Client: The target is a CENP-V/GFA domain-containing protein from leotiomyceta, and the starting binder is an antibody Fv, with heavy chain HC and light chain LC, each numbered sequentially.
Target sequence: MEGTCLCGAVTVTINDSELFSRPRGHLCHCLNCRKTASSAFGSNLAIESEKVTIKGAENMNVYADYDTTSGKCVRRHFCKTCGNPIQSIAEAYPGKTILKMGIFEKVMTPEWESFVKDRHPWISGLEGAVQFKAESGGEKV
Starting binder sequence: VH: EVQLVESGGGLVQPGGSLRLSCAASGFIFRKSVMTWVRQAPGKGLEWVSVINLKGRTYYADSVKGRFTISRHNSKNTLFLQMNSLRAEDTAVYYCARKHNSIDPGVWGQGTTVTVSS VL: DIQMTQSPSSLSASVGDRVTITCRASQSIDDGLNWYQQKPGKAPKLLIFAAYVLETGAPSRFSGSGSGTDFTLTISSLQPEDFATYYCQQDFRSGKITFGQGTKLEIK

Structure prediction before any mutation:
């Protein structure tokens, strides 16, 4: 499955034959994901970096975000021409990339939501998705 | 323009103390991760300590318990208090901000600490 | 702790040569590797951020590549001003920073 940034300078290919059969995608309601997506929430896929091929990586820039409670870094990659968010490399998820799914025409149904404590009150939880109060894999609601 | 200016280096005897200062300008100091790096004569770079924007501190094992990093955000100043100094602490000490891609990575000019009897 | 091993420790090359310096991490650091240039008597200068991002103002003949444990700094056509010591630095963990031992580049 292939996605491109707005200007076409960066192309991301997901090399996973089980992408739509295996639950992996999630929505994140934390403020940083809302800012990154410029949206009411982030739409993410946390996937092994070896399954992702990026064409035109030289057209990306990186913002190292240290402003977290734990001090753990998130390196946010975006197209330097059109500003489109592409991926985040998080210290908390070694060996994985967090793809910003807005660059893909098709997005698998998210399997969970994180930081639902920060969800806007006018947004309902996605039916069938696991609801985490904060971090993925933490306390459920 | 981003600037980091170290001061407070000098000659000190083993077991002595020294306080290094780093004056910062040209960036949002309170939002930055700040670090000290040293370089012994003829040797490579060695990380000493880091303080994050929340005030949490980390130290290299070689200095833990003897050195204290601190910051004064309203004065844009980073400090390194060095106690129980040893000959192996002899080095040029650099103040640096961890790079986040908004500004060029900037290091200070360094201040020299010499520990000898 | 994450150890960083550079290779070679020194090398000599001629102006115009393509030069490659490698850095290996003792465990995966994803893209969390920086490259610095240091000239004698000067503070280190950042060249490459996050394995591949060329720092603003750094010459385009410098490039970085790699991820995980194996990283490379390349100078496509060596210039006289590139005589320096080069350091890799892991920036993967928020609290601990590790430098490689350095690579001294001498111009013949």

Consultant: The structures are computed models, and whether each change helps or hurts binding is likewise a computed prediction that no experiment has checked.

Client: A basic question first: what is LC F92Q + LC R93I predicted to do to affinity for the target? F92 only grazes target R75, E91 and P94, and R93 sits at the edge of E91.

Consultant: It is predicted to raise it, so both mutations carry forward as the current lead. Q92 now packs against E91, while I93 stays at its edge. Elsewhere, HC R56 gains a side-chain hydrogen bond to the backbone of S70, and HC N100 loses its packing on A64. A polar residue at 92 probably suits this charged patch better than phenylalanine, though the pair was tested together.

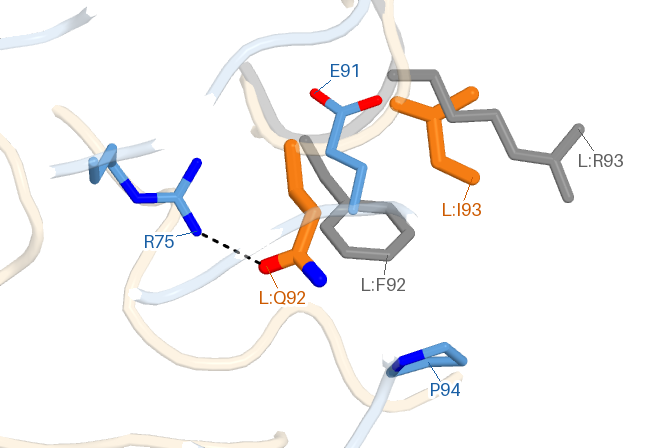
LC F92Q and LC R93I, with the old side chains in gray, the new ones in orange, and target R75, E91 and P94 in blue. Only one of the repeated predictions is pictured each time, with dashes for its possible hydrogen bonds; only those that persist from model to model count as bonds in the text.

Client: Would HC V33P + HC H99R + HC S101G tighten or loosen the grip on the target? V33 packs on target Y66, H99 lightly brushes A64 and Y66, and S101 packs on Y63.

Consultant: Tighten it, by prediction, and all three mutations join the current lead. P33 keeps the Y66 contact. R99 forms side-chain hydrogen bonds to N61 and to the backbone of V62, and G101 pairs with A64, backbone to backbone. HC I102 now packs on Y63 and F78. Arginine's length and polarity likely help it reach partners that histidine missed, but the three effects can't be separated.

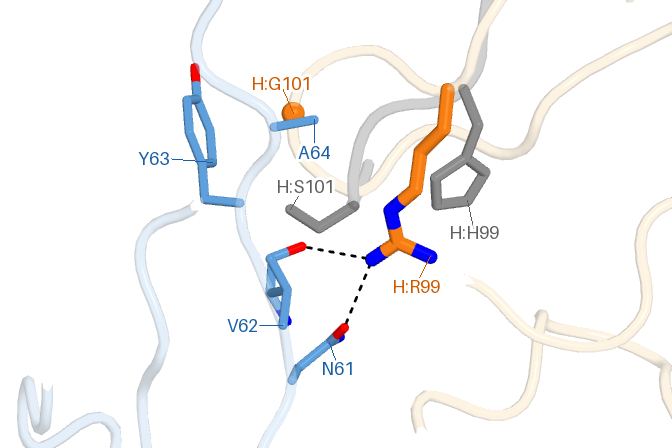
HC H99R and HC S101G, with target N61, V62, Y63 and A64.

Client: True or false: HC L53E + HC G101P + LC Y52L makes the binder a weaker binder of the target. L53 packs on target Y66; G101 holds its backbone bond to A64; Y52 packs on A57, M60 and H77 and hydrogen-bonds to H77.

Consultant: True, and by a large margin in the prediction; the current lead stands. E53 sits near D67, P101 packs on N61, V62, Y63 and F78 but loses the A64 bond, and L52 only brushes A57. HC I102 also lets go of Y63 and F78. Two negative charges side by side, E53 and D67, probably contribute, though no single mutation can be blamed.

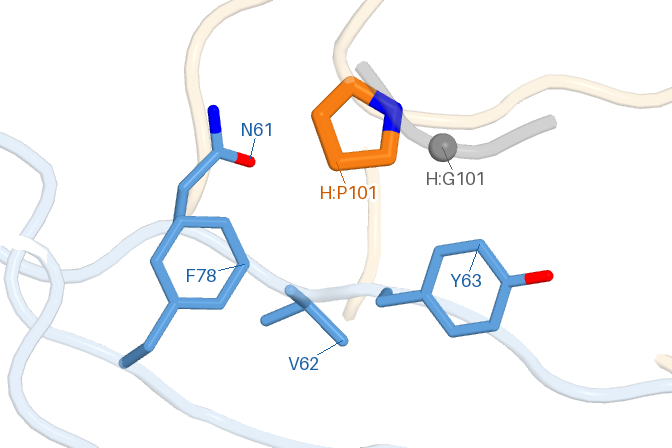
HC G101P, with the old binder laid onto the new pose and target N61, V62, Y63 and F78 shown.

Client: What does HC G101P + LC D30Q do to predicted affinity? G101 makes that backbone bond to target A64, while D30 packs on I89 and hydrogen-bonds to the backbone of G95.

Consultant: It reduces it greatly, so the current lead is unchanged. P101 again packs on N61, Y63 and F78 without the A64 bond, and HC I102 again loses Y63 and F78. Q30 stays on I89 and bonds to the backbones of A90 and Y93 instead of G95. Proline's limited backbone hydrogen bonding is a likely problem at 101, but D30Q may share the blame.

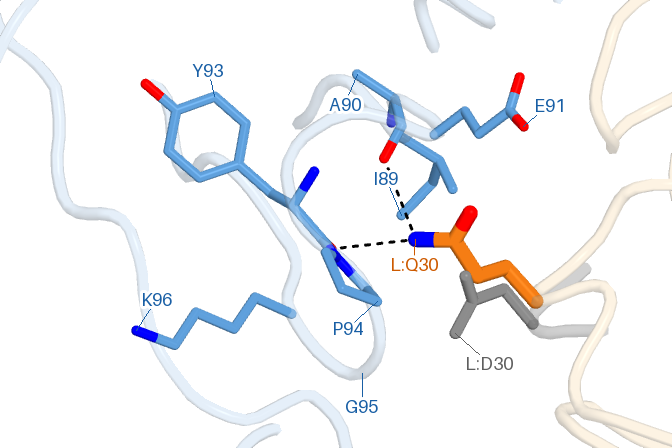
LC D30Q, with target I89, A90, E91, Y93, P94, G95 and K96.

Client: Would LC D30N + LC D31S + LC I93L tighten or loosen the grip? D30 touches target I89 and the backbone of G95. D31 packs on R75 and I89, with a salt bridge to R75 and a hydrogen bond to H77. I93 sits beside E91.

Consultant: Loosen it, with a large predicted loss; none of the three is kept. N30 still packs on I89 and bonds to S49 and the backbone of K96. L93 packs widely, on C73, R75, I89, A90 and E91. S31, however, barely reaches R75 and I89. Serine is short and uncharged, so the lost salt bridge is a plausible cause that the added packing doesn't offset.

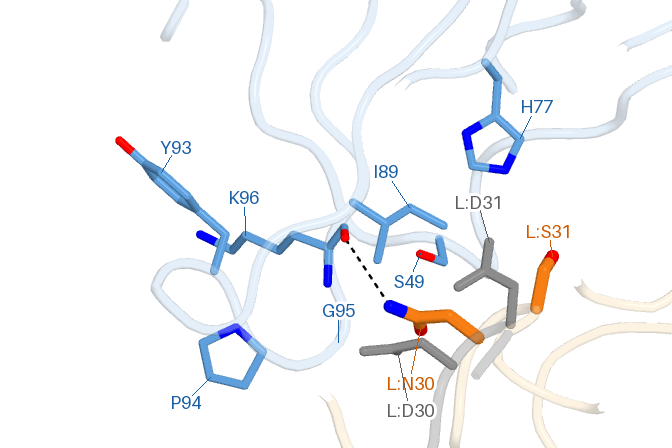
LC D30N and LC D31S, with target S49, H77, I89, Y93, P94, G95 and K96.

Client: True or false: HC R56N + HC N100V makes a weaker binder. R56 is just within reach of target S70, and N100 lies loosely against A64 and Y66.

Consultant: False; predicted binding barely shifts, and the current lead keeps R56 and N100. N56 gains a side-chain hydrogen bond to the backbone of S70, while V100 touches A64 and Y66 as lightly as before. The contacts don't show why the extra bond brings no benefit.

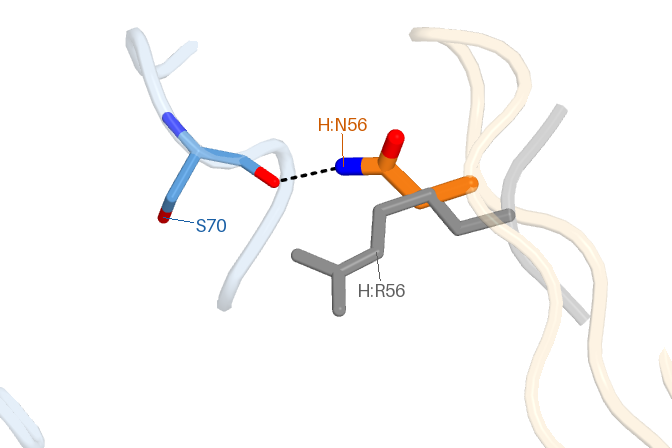
HC R56N, with target S70.

Client: What is HC K98I + HC R99Q expected to do to affinity? K98 packs on target Y66, and R99 bonds to N61 and the backbone of V62.

Consultant: Reduce it, plainly, so neither mutation is adopted. I98 still packs on Y66, but Q99 only skims A64 and Y66, losing both of R99's hydrogen bonds. The G101 bond to A64 and the LC F49 contact with R75 disappear too. Glutamine is shorter than arginine and uncharged, which may explain the lost reach, although K98I could also matter.

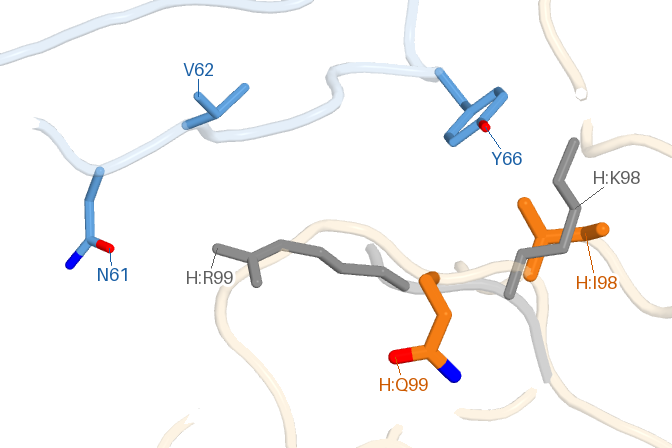
HC R99Q and HC K98I, with target N61, V62 and Y66.

Client: Would LC F49L + LC I93P tighten or loosen the hold? F49 packs on target V62, A64 and R75; I93 is at the margin of E91.

Consultant: Loosen it, and the predicted loss is large; the current lead remains. The model doesn't settle on a reliable binding arrangement for this variant, so its contacts can't explain the result or divide it between the two mutations.

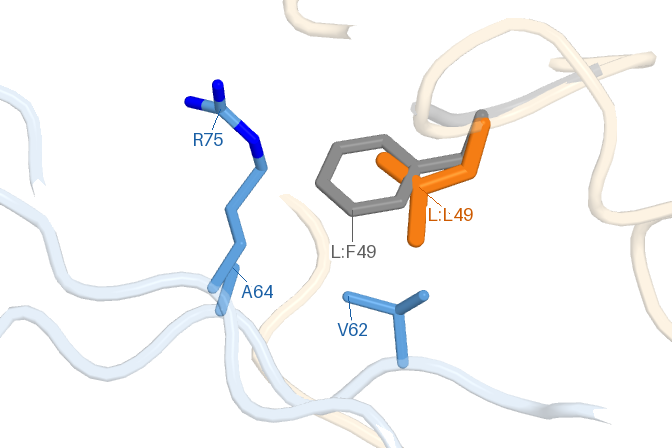
LC F49L, with target V62, A64 and R75.

Client: True or false: HC N100S + LC G32D + LC F49G weakens the binder. N100 and G32 make only slight contact, with target A64 and Y66 and with R75 respectively. F49 packs on V62, A64 and R75.

Consultant: True, with a large predicted drop, and the current lead holds. D32 gains a salt bridge to R75, S100 just touches A64, and G49 has no lasting contact. HC I102 also leaves Y63 and F78. Glycine has no side chain to replace the phenylalanine's packing, and the new salt bridge evidently doesn't compensate.

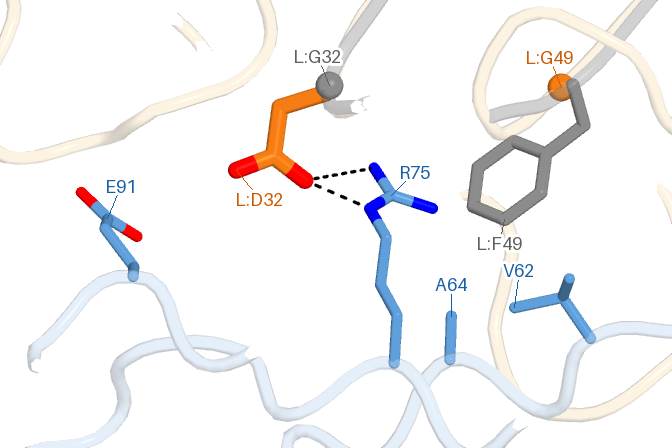
LC F49G and LC G32D, with target V62, A64, R75 and E91.

Client: And HC N52S + LC F49L: what does it do to predicted affinity? N52 lightly meets target S70 and G71, and F49 has its usual packing on V62, A64 and R75.

Consultant: It lowers it sharply, so both original residues stay. L49 keeps V62 but loses A64 and R75, and S52 has no lasting contact. The G101 bond to A64 and the HC I102 packing on Y63 are lost as well. Leucine is smaller than phenylalanine and lacks its aromatic ring, a likely handicap here, though N52S is not excluded.

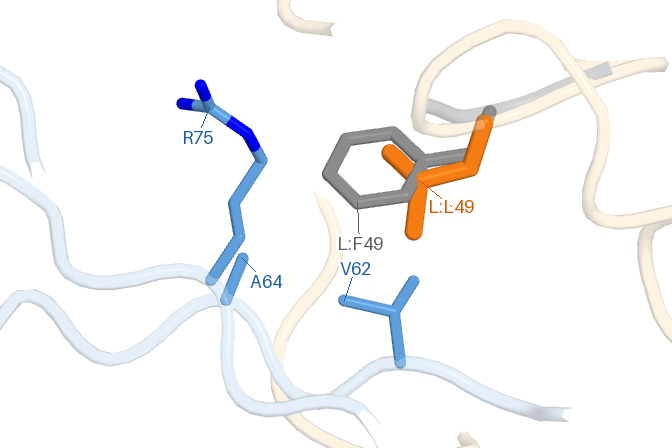
LC F49L in the variant with HC N52S, showing target V62, A64 and R75.

Client: Would HC T57A + LC Q92L tighten or loosen the grip? T57 has no steady contact with the target, and Q92 hydrogen-bonds to target R75.

Consultant: Loosen it, by a plain predicted margin; the current lead is unchanged. A57 is equally out of contact. L92 packs on E91 but gives up the R75 bond, and HC K54 loses its salt bridge with D67. Leucine's side chain cannot hydrogen-bond, which probably counts against it beside R75.

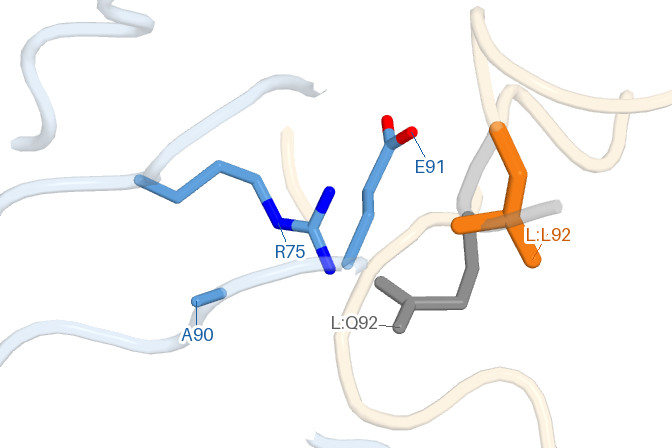
LC Q92L, with target R75, A90 and E91.

Client: True or false: HC N52D + HC L53V + LC D31G makes the binder weaker. N52 skirts target S70 and G71, L53 packs on Y66, and D31 engages R75, H77 and I89.

Consultant: True, and the predicted loss is large; nothing is carried forward. D52 merely touches G71, V53 packs on D67 instead of Y66, and G31 has no steady contact. HC N100 gains packing on A64 and Y66, but that isn't enough. Glycine offers R75 neither charge nor side chain, a probable part of the loss.

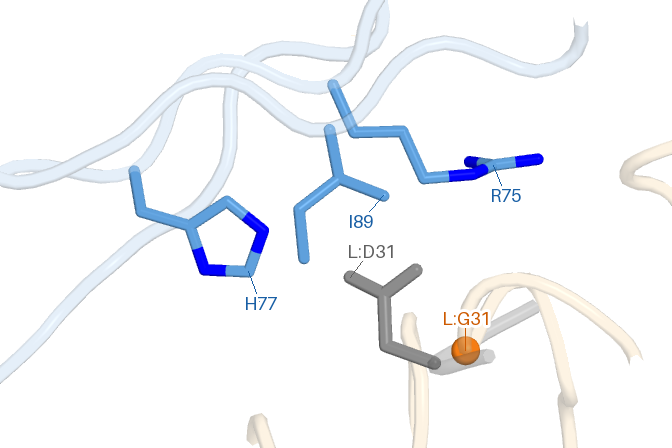
LC D31G, with target R75, H77 and I89.

Client: What does LC D31Q + LC S94D do to expected affinity? D31 has the R75 salt bridge and the H77 bond, and S94 makes a backbone hydrogen bond to target E91.

Consultant: It reduces it greatly, so the current lead stays. Q31 only grazes H77 and I89. D94 forms a salt bridge with K72, and LC D91 forms one with R75, yet neither rescues the variant. Glutamine is uncharged and can't replace D31's salt bridge, though S94D may also hurt.

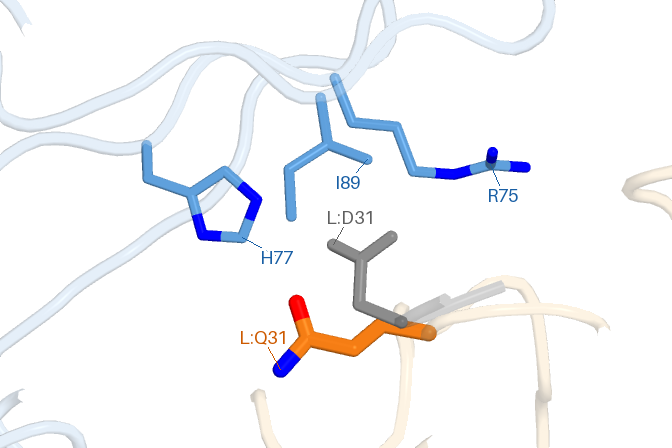
LC D31Q, with target R75, H77 and I89.

Client: Would HC N100V + LC G95T tighten or loosen the hold? N100 rests lightly near target A64 and Y66, and G95 has no steady contact.

Consultant: Tighten it, by prediction, and both mutations enter the current lead. V100 packs on Y66, T95 still touches nothing steadily, and LC Q92 gains a side-chain hydrogen bond to the backbone of A90. Hydrophobic valine plausibly suits Y66's ring, but N100V with R56N changed nothing noticeable, so the credit stays open.

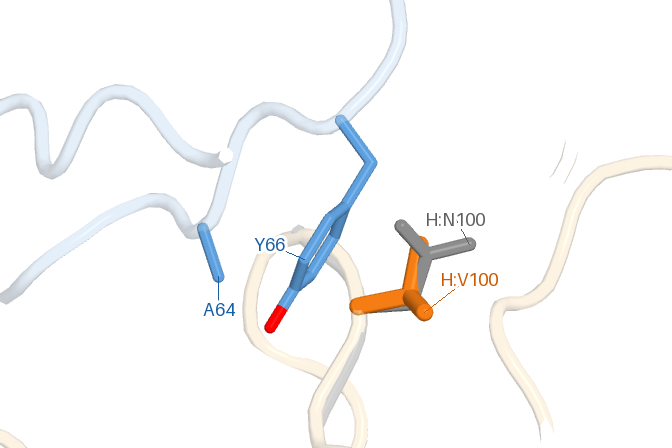
HC N100V, with target A64 and Y66.

Client: True or false: HC G101L + HC I102V + LC S94G makes a weaker binder. G101 has its A64 backbone bond, I102 packs on target Y63 and F78, and S94 bonds to E91 through both backbone and side chain.

Consultant: True, with a large predicted loss; the current lead is kept. L101 packs on N61, Y63 and F78, V102 loses steady contact, and G94 hardly touches E91. V100 takes up a backbone bond to A64. Leucine's bulk at 101 may crowd out residue 102, but the three mutations aren't separated.

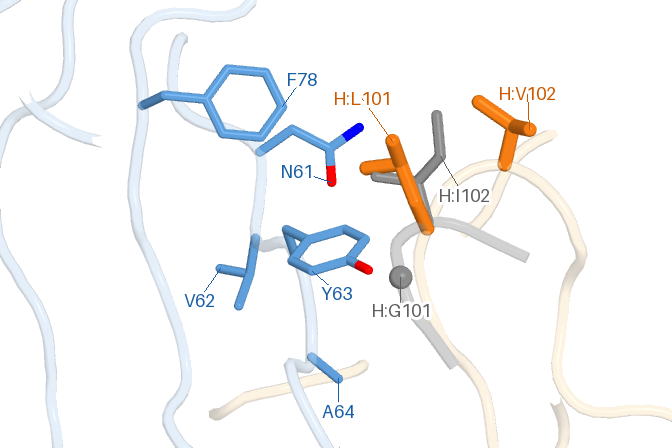
HC G101L and HC I102V, with target N61, V62, Y63, A64 and F78.

Client: What about HC R56N + HC I102V and affinity? R56 lies at the edge of target S70, and I102 packs on Y63 and F78.

Consultant: Predicted affinity is about the same, so the current lead is not replaced. N56 bonds to the backbone of S70, and V102 keeps both Y63 and F78. Valine is smaller than isoleucine but still hydrophobic, which likely explains why it is tolerated.

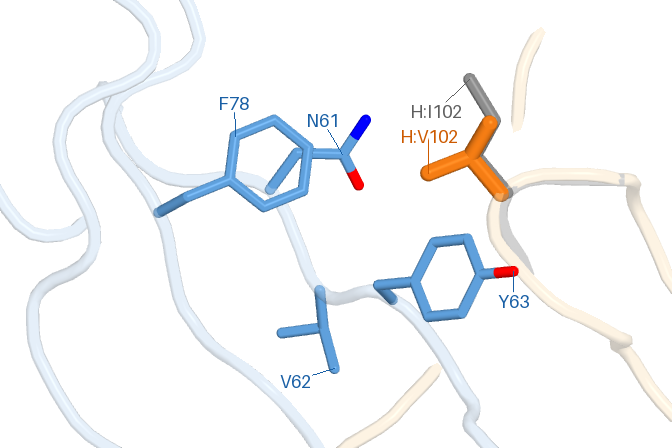
HC I102V, with target N61, V62, Y63 and F78.

Client: Which design is the overall best, then?

Consultant: The one carrying HC V33P + H99R + N100V + S101G and LC F92Q + R93I + G95T, predicted to bind far better than the start.
Best binder sequence: VH: EVQLVESGGGLVQPGGSLRLSCAASGFIFRKSPMTWVRQAPGKGLEWVSVINLKGRTYYADSVKGRFTISRHNSKNTLFLQMNSLRAEDTAVYYCARKRVGIDPGVWGQGTTVTVSS VL: DIQMTQSPSSLSASVGDRVTITCRASQSIDDGLNWYQQKPGKAPKLLIFAAYVLETGAPSRFSGSGSGTDFTLTISSLQPEDFATYYCQQDQISTKITFGQGTKLEIK

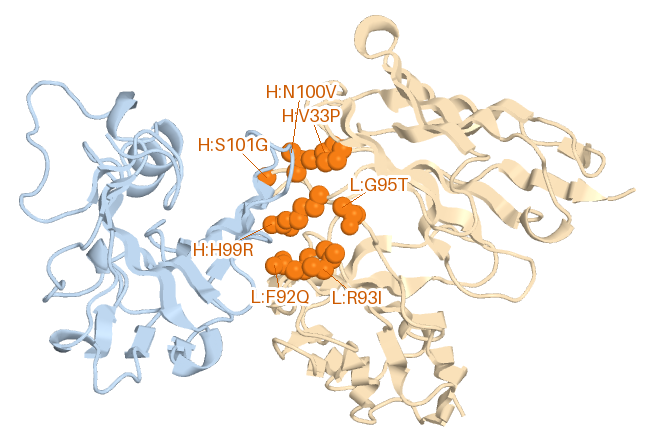
The whole complex, with the target in pale blue, the binder in pale orange, and side chains that differ from the start as orange spheres.

Client: What does this target want from a binder?

Consultant: On the light chain, the predictions favor an acidic residue at 31, facing R75 and H77: serine, glycine and glutamine there all came with large losses. They favor phenylalanine at 49, over V62, A64 and R75, where leucine and glycine fared badly. At 92, they favor a polar glutamine near R75 and E91 over phenylalanine or leucine.

On the heavy chain, they favor glycine at 101, beside A64, with proline and leucine best avoided, and arginine at 99 for N61 and V62. Position 102 wants a hydrophobic side chain against Y63 and F78; valine seems acceptable if 101 stays glycine. Around Y66, they favor packing from P33, L53, K98 and V100. K54 pairs with D67, so added negative charge nearby looks risky. Position 56 appears tolerant.

Nearly all of this comes from combined mutations, so each preference is a strong hint rather than an isolated effect. One pattern recurs: new contacts, even salt bridges, did not make up for losing these central ones.